Substitutions in a minibinder against a gamma-glutamylcyclotransferase

The starting design is a 63-residue helical minibinder that lays its first and third helices against a gamma-glutamylcyclotransferase from Halobacteria, possibly just one domain of that protein.

Target: MTDRPRLAVIVYGSFLHPDDLAELFDDVPSRVVPVEVRGFGRLFNQEASWRETNGDRKAVLNVTPASDEWFNGILVVDLSREEFREFRERERGYRLIEVGFDAIESYDRSTIETDLTVDEPNIESQDLVLTTTGLKTRNSIDPIDSYVDLCYDGASQWGAEFLHDFLRTTKLSTGESLESYVSE

Starting design: SSREEYFFLSDFFSLALRGFSEKQQKEIRSVLSRMKKKVDSGEDPSKKDLDKGFQLRDLFFEN

This is the structural model for those sequences.
């Protein structure tokens, strides 16, 4: 094979908000696809850095392989060198993992409600699609509530169905669903 | 840390190797092997090898 694959990433937490995506990636409306990703579970079990918590042990989001689970996210196509460098800097504390083409399904355009004029680029079977998995996980750790709010708000920018899927596919480290947690 | 940088390069190359020419793949394997020997012995990879690793990574984006 002589052609170089495009590099794509799937974001699933604080980068779900289009404004946060636009800080990192150019021309966001032409480069993003809301997706479902099968074979991974999303949960608040990644210990946040000292700076994020001011010394408290609190969690941010993670995904890990889990054959019976799925999560929703935003796929960004065709990263440049500079975009990949910046993405890696923002994702310190995580390692890269591959997401197989067959694990990815796009949302039906009619179910996505957003203020962006999204062009929805094609996802191709030869694309190298990556996401991130946390290196500092803990089994019993409370989430950062302001981070929960940030992710909630970000997911909501894609409409009620996307937000509902975000809530029902995300767990706390204790196993409690995020949907339950935020309704208390 | 320089060991964290090695792990990130190693992960990237393990996933992206098919995007490189055969000559580039040989260079990648060589530099990763040298860094792995250092890390496995409890030492930090050399700056020269880390710099080479990042130069090779950047070729993914430049064709």
């Amino acid at each position: 094979m002589t052609d170089r694959p495009r590099l794509a990433v799937i974001v699933y937490g604080s980068f779900l908000h289009p404004d946060d995506l636009a800080e990192l990636f150019d021309d966001v409306p032409s480069r993003v696809v809301p997706v479902e990703v099968r074979g991974f579970g999303r949960l608040f079990n990644q210990e946040a850095s000292w700076r994020e918590t001011n010394g408290d042990r609190k969690a941010v989001l993670n995904v890990t392989p889990a054959s019976d689970e799925w999560f929703n996210g935003i796929l960004v196509v065709d990263l440049s060198r500079e975009e990949f460098r910046e993405f890696r800097e923002r994702e310190r504390g995580y390692r890269l993992i591959e997401v197989g083409f067959d694990a990815i399904e796009s949302y039906d355009r009619s179910t996505i409600e957003t203020d962006l004029t999204v062009d929805e680029p094609n996802i191709e079977s030869q694309d190298l699609v990556l996401t991130t998995t946390g290196l500092k996980t803990r089994n019993s750790i409370d989430p950062i509530d302001s981070y929960v709010d940030l992710c909630y708000d970000g997911a909501s920018q894609w409409g009620a169905e996307f937000l509902h899927d975000f809530l029902r596919t995300t767990k706390l480290s204790t196993g409690e669903s995020l949907e339950s947690y935020v309704s208390e | 840390s320089s060991r964290e940088e090695y792990f990130f390069l190693s992960d990237f190359f393990s996933l992206a190797l098919r995007g490189f020419s055969e000559k580039q793949q040989k260079e990648i394997r060589s530099v990763l092997s040298r860094m792995k020997k250092k890390v496995d012995s409890g030492e930090d990879p050399s700056k020269k090898d880390l710099d080479k690793g990042f130069q090779l990574r950047d070729l993914f984006f430049e064709n």

From helix 1, the binder's Phe8, Phe12 and Leu15 cover a patch including target Phe84, Arg88 and Leu96, while its Asp11 pairs with target Arg95. From helix 3, the binder's Phe60 and Phe61 meet around target Leu7, and its Asp58 pairs with target Arg85.

All structures and effects here are model predictions, untested by experiment. Each design is built on, and compared with, the best so far, called the reference.

Q: Binder Phe60 rests against target Arg4, Pro5 and Leu7, and its backbone hydrogen-bonds to Arg4. What does F60A do?

A: It is expected to hurt badly. The binder can no longer be placed reliably, probably because alanine cannot cover the surface the ring did.

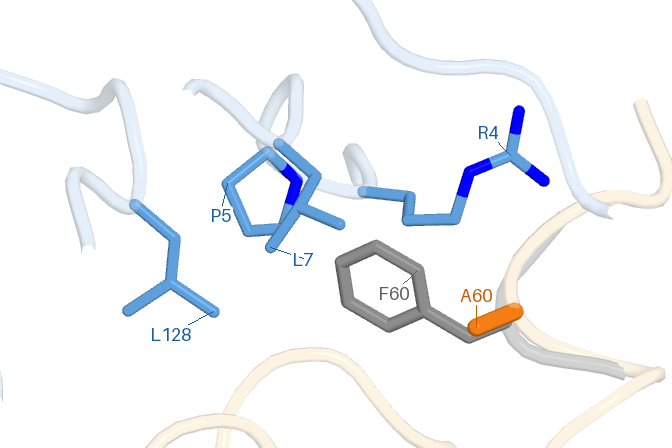
F60A laid onto the reference pose near target Arg4, Pro5, Leu7 and Leu128, with the old side chain gray, the new one orange and target residues blue. Throughout, dashed lines are the polar contacts of just the one model drawn; only those that persist from model to model count as bonds in the text.

Q: Binder Phe20, in a loop, makes no lasting target contact. What about F20Y?

A: This is expected to help greatly and becomes the reference. Tyr20 also stays clear of the target, so any effect is presumably indirect. Binder Asp11 gains a salt bridge to target Arg88 and a hydrogen bond to the Leu96 backbone.

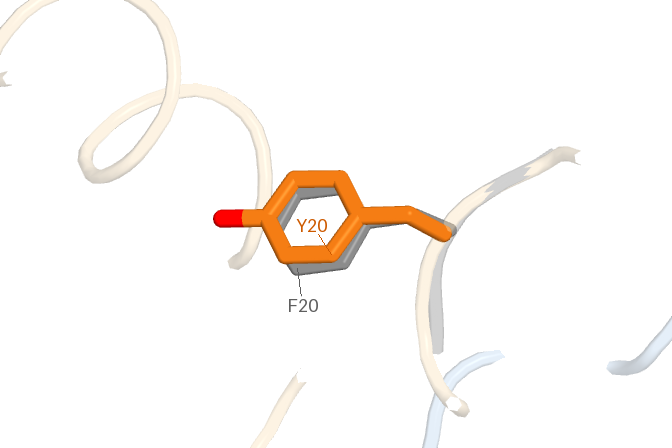
F20Y, with no target residue near enough to draw.

Q: Binder Phe54, in helix 3, also lacks a stable target contact. How does F54Y fare?

A: It is expected to help and joins F20Y in the reference. Tyr54 forms no lasting contact either, leaving the gain unexplained.

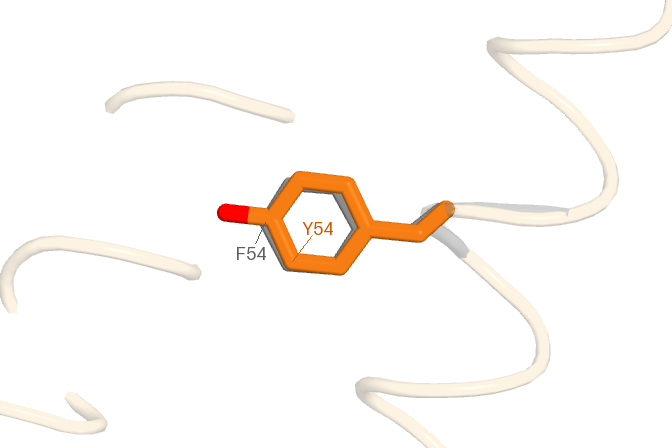
F54Y, with no target residue within drawing range.

Q: Binder Arg18 grazes target Pro5, Glu98 and their neighbors, binder Gln24 grazes Arg4, and binder Phe61 nestles among target Leu7, Leu79, Ser80, Arg81 and Phe84. What follows from R18A+Q24G+F61E?

A: The set is expected to hurt severely, and no dependable pose emerges. A charge in Phe61's largely nonpolar niche is a plausible cause, but the substitutions are not separated.

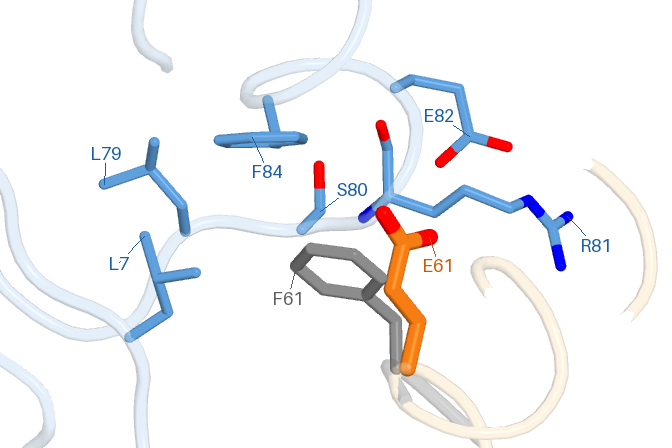
F61E laid onto the reference pose near target Leu7, Leu79, Ser80, Arg81, Glu82 and Phe84.

Q: Binder Gly19, in helix 1, hydrogen-bonds through its backbone to target Arg4. What happens with G19S?

A: Serine is expected to hurt a great deal. It touches target Pro5 instead, while binder Phe60 loses its packing against Arg4 and binder Asp58 swaps target Arg85 for Arg81. The interface seems to shift.

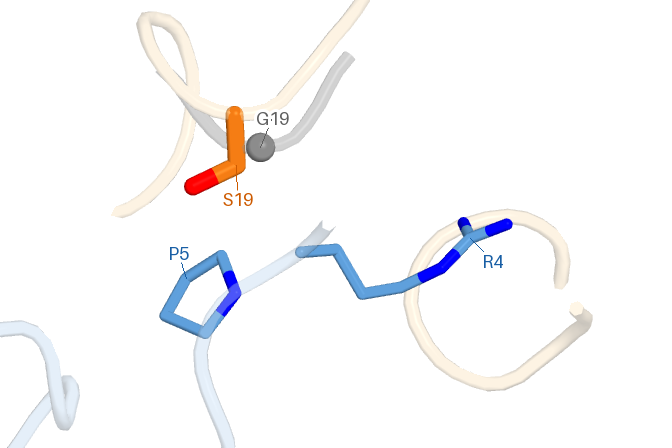
G19S beside target Arg4 and Pro5.

Q: Binder Gln24, in helix 2, only brushes target Arg4. How about Q24F?

A: It is expected to hurt sharply. The ring finds no lasting partner, and binder Asp11 and Glu62 lose their holds on target Leu96 and Arg81, respectively. The damage appears indirect.

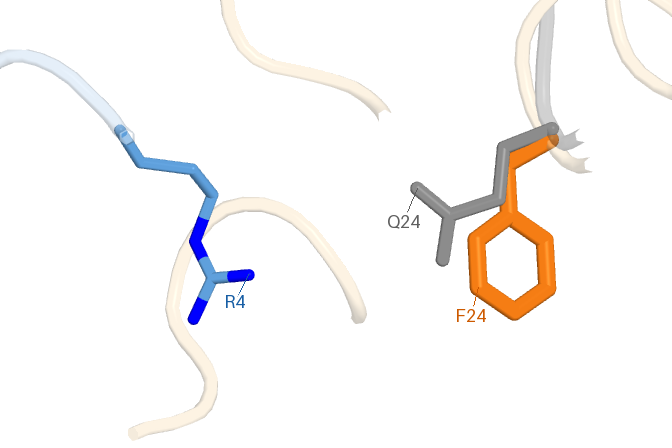
Q24F near target Arg4.

Q: Binder Glu5, in helix 1, forms a salt bridge with target Arg92. What does E5D bring?

A: This is expected to hurt. The bridge disappears, probably because aspartate has the same charge but less reach.

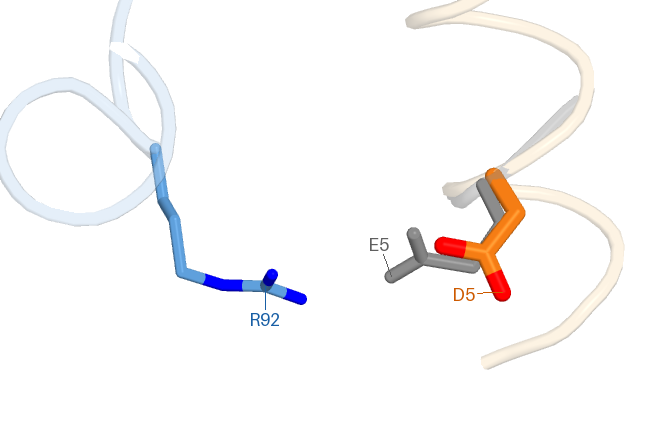
E5D near target Arg92.

Q: Back at binder Gly19, with its backbone bond to target Arg4, what does G19H do?

A: It is expected to make little difference, and the reference stands. Like serine, histidine trades that bond for contact with target Pro5. Here, though, binder Arg18 gains a salt bridge to target Glu98, which may compensate.

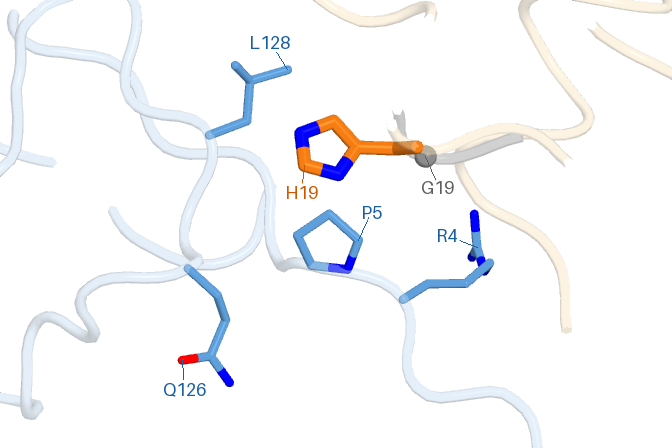
G19H among target Arg4, Pro5, Gln126 and Leu128.

Q: And G19L, replacing the same glycine beside target Arg4?

A: Leucine is expected to hurt badly, leaving the binder's placement uncertain. Size alone cannot explain this, since histidine is tolerated and the smaller serine is not.

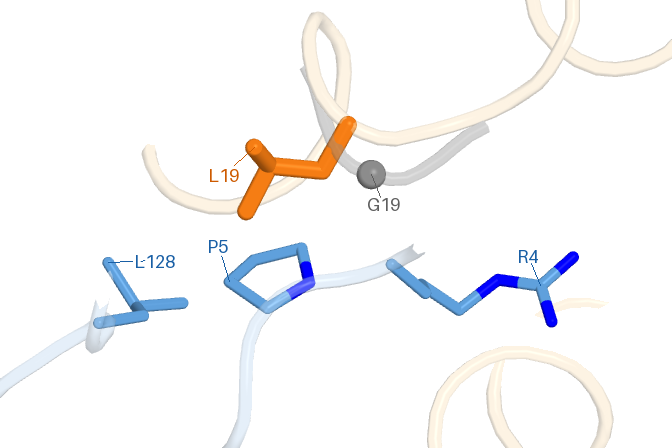
G19L laid onto the reference pose near target Arg4, Pro5 and Leu128.

Q: Binder Leu15 lies against target Leu96, Ile97 and Leu130. What comes of L15F?

A: It is expected to hurt considerably. The ring keeps those partners and adds target Glu98, but binder Glu4 and Asp11 lose salt bridges to target Arg92 and Arg88, respectively. The extra bulk may reseat helix 1.

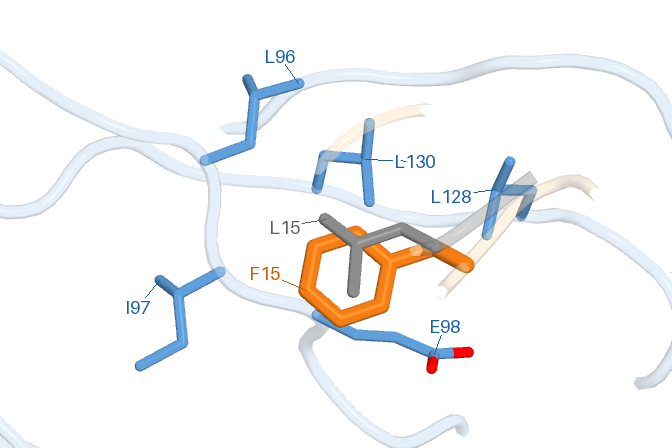
L15F against target Leu96, Ile97, Glu98, Leu128 and Leu130.

Q: Binder Ser41 has no lasting target contact, binder Arg57 touches target Phe84 near the like-charged Arg85, and binder Phe61 occupies the niche by target Leu7. What about S41N+R57Q+F61W?

A: Together they are expected to help, and all enter the reference. Asn41 stays off the target, while Gln57 keeps Phe84 and hydrogen-bonds to target Arg88. Trp61 extends to target Arg4 and hydrogen-bonds to the Leu79 backbone. Less repulsion and a fuller niche could both contribute, though neither is isolated.

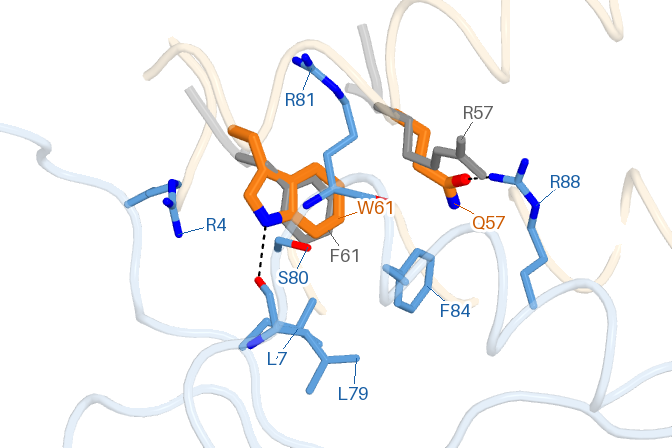
F61W and R57Q with target Arg4, Leu7, Leu79, Ser80, Arg81, Phe84 and Arg88.

Q: The binder's terminal Asn63 skims target Thr2, Asp3 and Arg4. How does N63W fare?

A: It is expected to hurt heavily. Trp63 leans on Arg4, but binder Phe12 loses target Leu7 and binder Asp11 loses its bond to the Leu96 backbone. The new contact may pull the binder out of position.

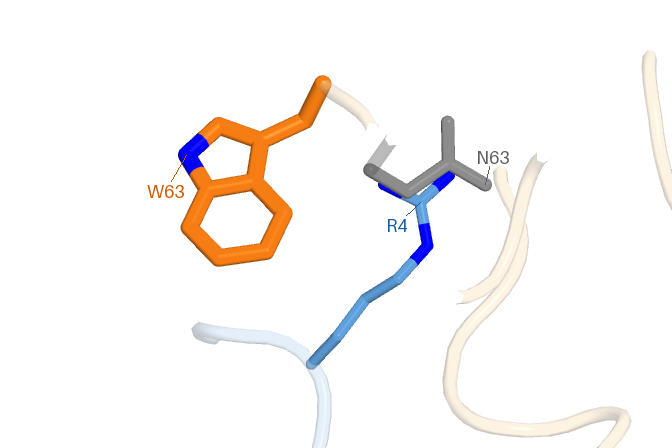
N63W beside target Arg4.

Q: Binder Leu15 now touches target Leu96, Ile97, Glu98 and Leu130. What does L15P do?

A: Proline is expected to hurt. It reaches only target Glu98 and Leu128, and binder Phe12 loses target Leu7 and Leu96. Lacking a backbone amide hydrogen, proline may also distort the helix.

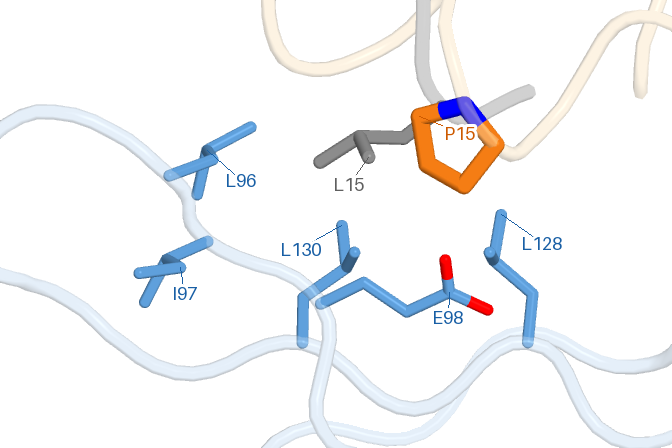
L15P near target Leu96, Ile97, Glu98, Leu128 and Leu130.

Q: Binder Glu4 touches target Leu135, binder Phe8 meets target Phe84, Arg88 and Leu96, and binder Ala16 grazes target Leu128. What results from E4D+F8Y+A16M?

A: The combination is expected to hurt greatly. Met16 settles against target Leu7 and Leu128, but Asp4 loses its contact, and both Tyr8 and binder Asp11 let go of Leu96. Helix 1 probably shifts, with no single substitution clearly responsible.

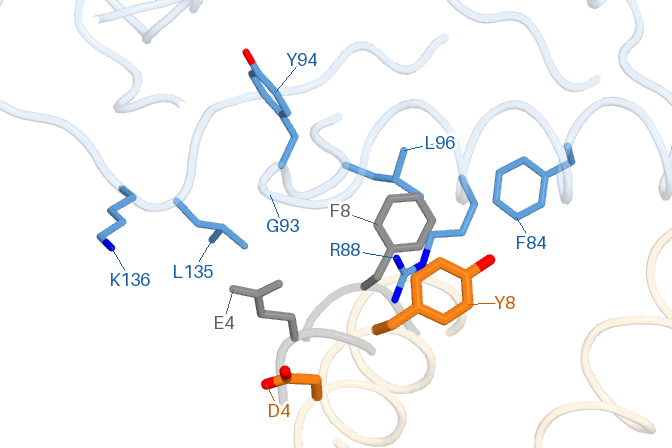
F8Y and E4D near target residues including Phe84, Arg88, Leu96 and Leu135.

Q: Binder Trp61 contacts target Arg4, Leu7, Ser80, Arg81 and Phe84 and hydrogen-bonds to the Leu79 backbone. What about W61M?

A: It is expected to hurt badly. Methionine retains only Leu7, Arg81 and Phe84. It lacks both the broad ring and its hydrogen-bond donor, which likely explains the loss.

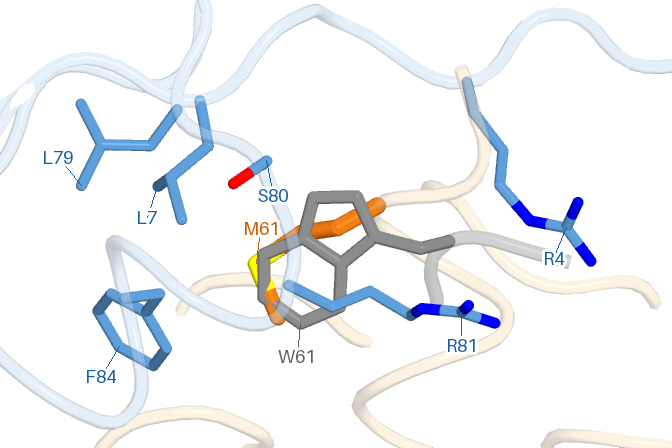
W61M among target Arg4, Leu7, Leu79, Ser80, Arg81 and Phe84.

The best design overall is F20Y+S41N+F54Y+R57Q+F61W, predicted to be far better than the start, with a confidently modelled interface.

Final design: SSREEYFFLSDFFSLALRGYSEKQQKEIRSVLSRMKKKVDNGEDPSKKDLDKGYQLQDLFWEN

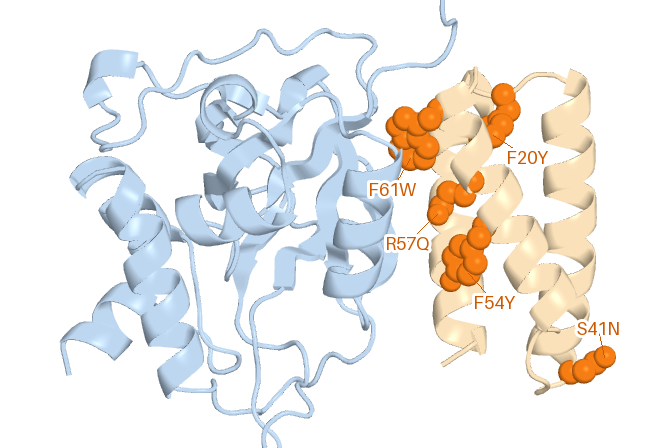
The final complex, with the target pale blue, the binder pale orange and the substituted side chains as orange spheres.

For this target, the predictions favor large aromatics on binder helix 3: Phe60 over target Pro5 and Leu7, and Trp61 between target Leu7 and Phe84. On helix 1, they favor keeping Phe8, Phe12 and Leu15 against target Leu96 and its surroundings.

The bordering target arginines suit acidic or neutral polar partners: binder Asp11 for Arg95, Asp58 for Arg85, Glu62 for Arg81 and Gln57 for Arg88. Glutamate is preferred to aspartate at binder position 5. Tyrosine is favored at 20 and 54 for unclear reasons, although Tyr54 does touch target Arg88 in the final model.

The predictions argue against shrinking binder position 60 or 61, phenylalanine or proline at 15, serine or leucine at 19, and bulky aromatics at the fringe positions 24 and 63.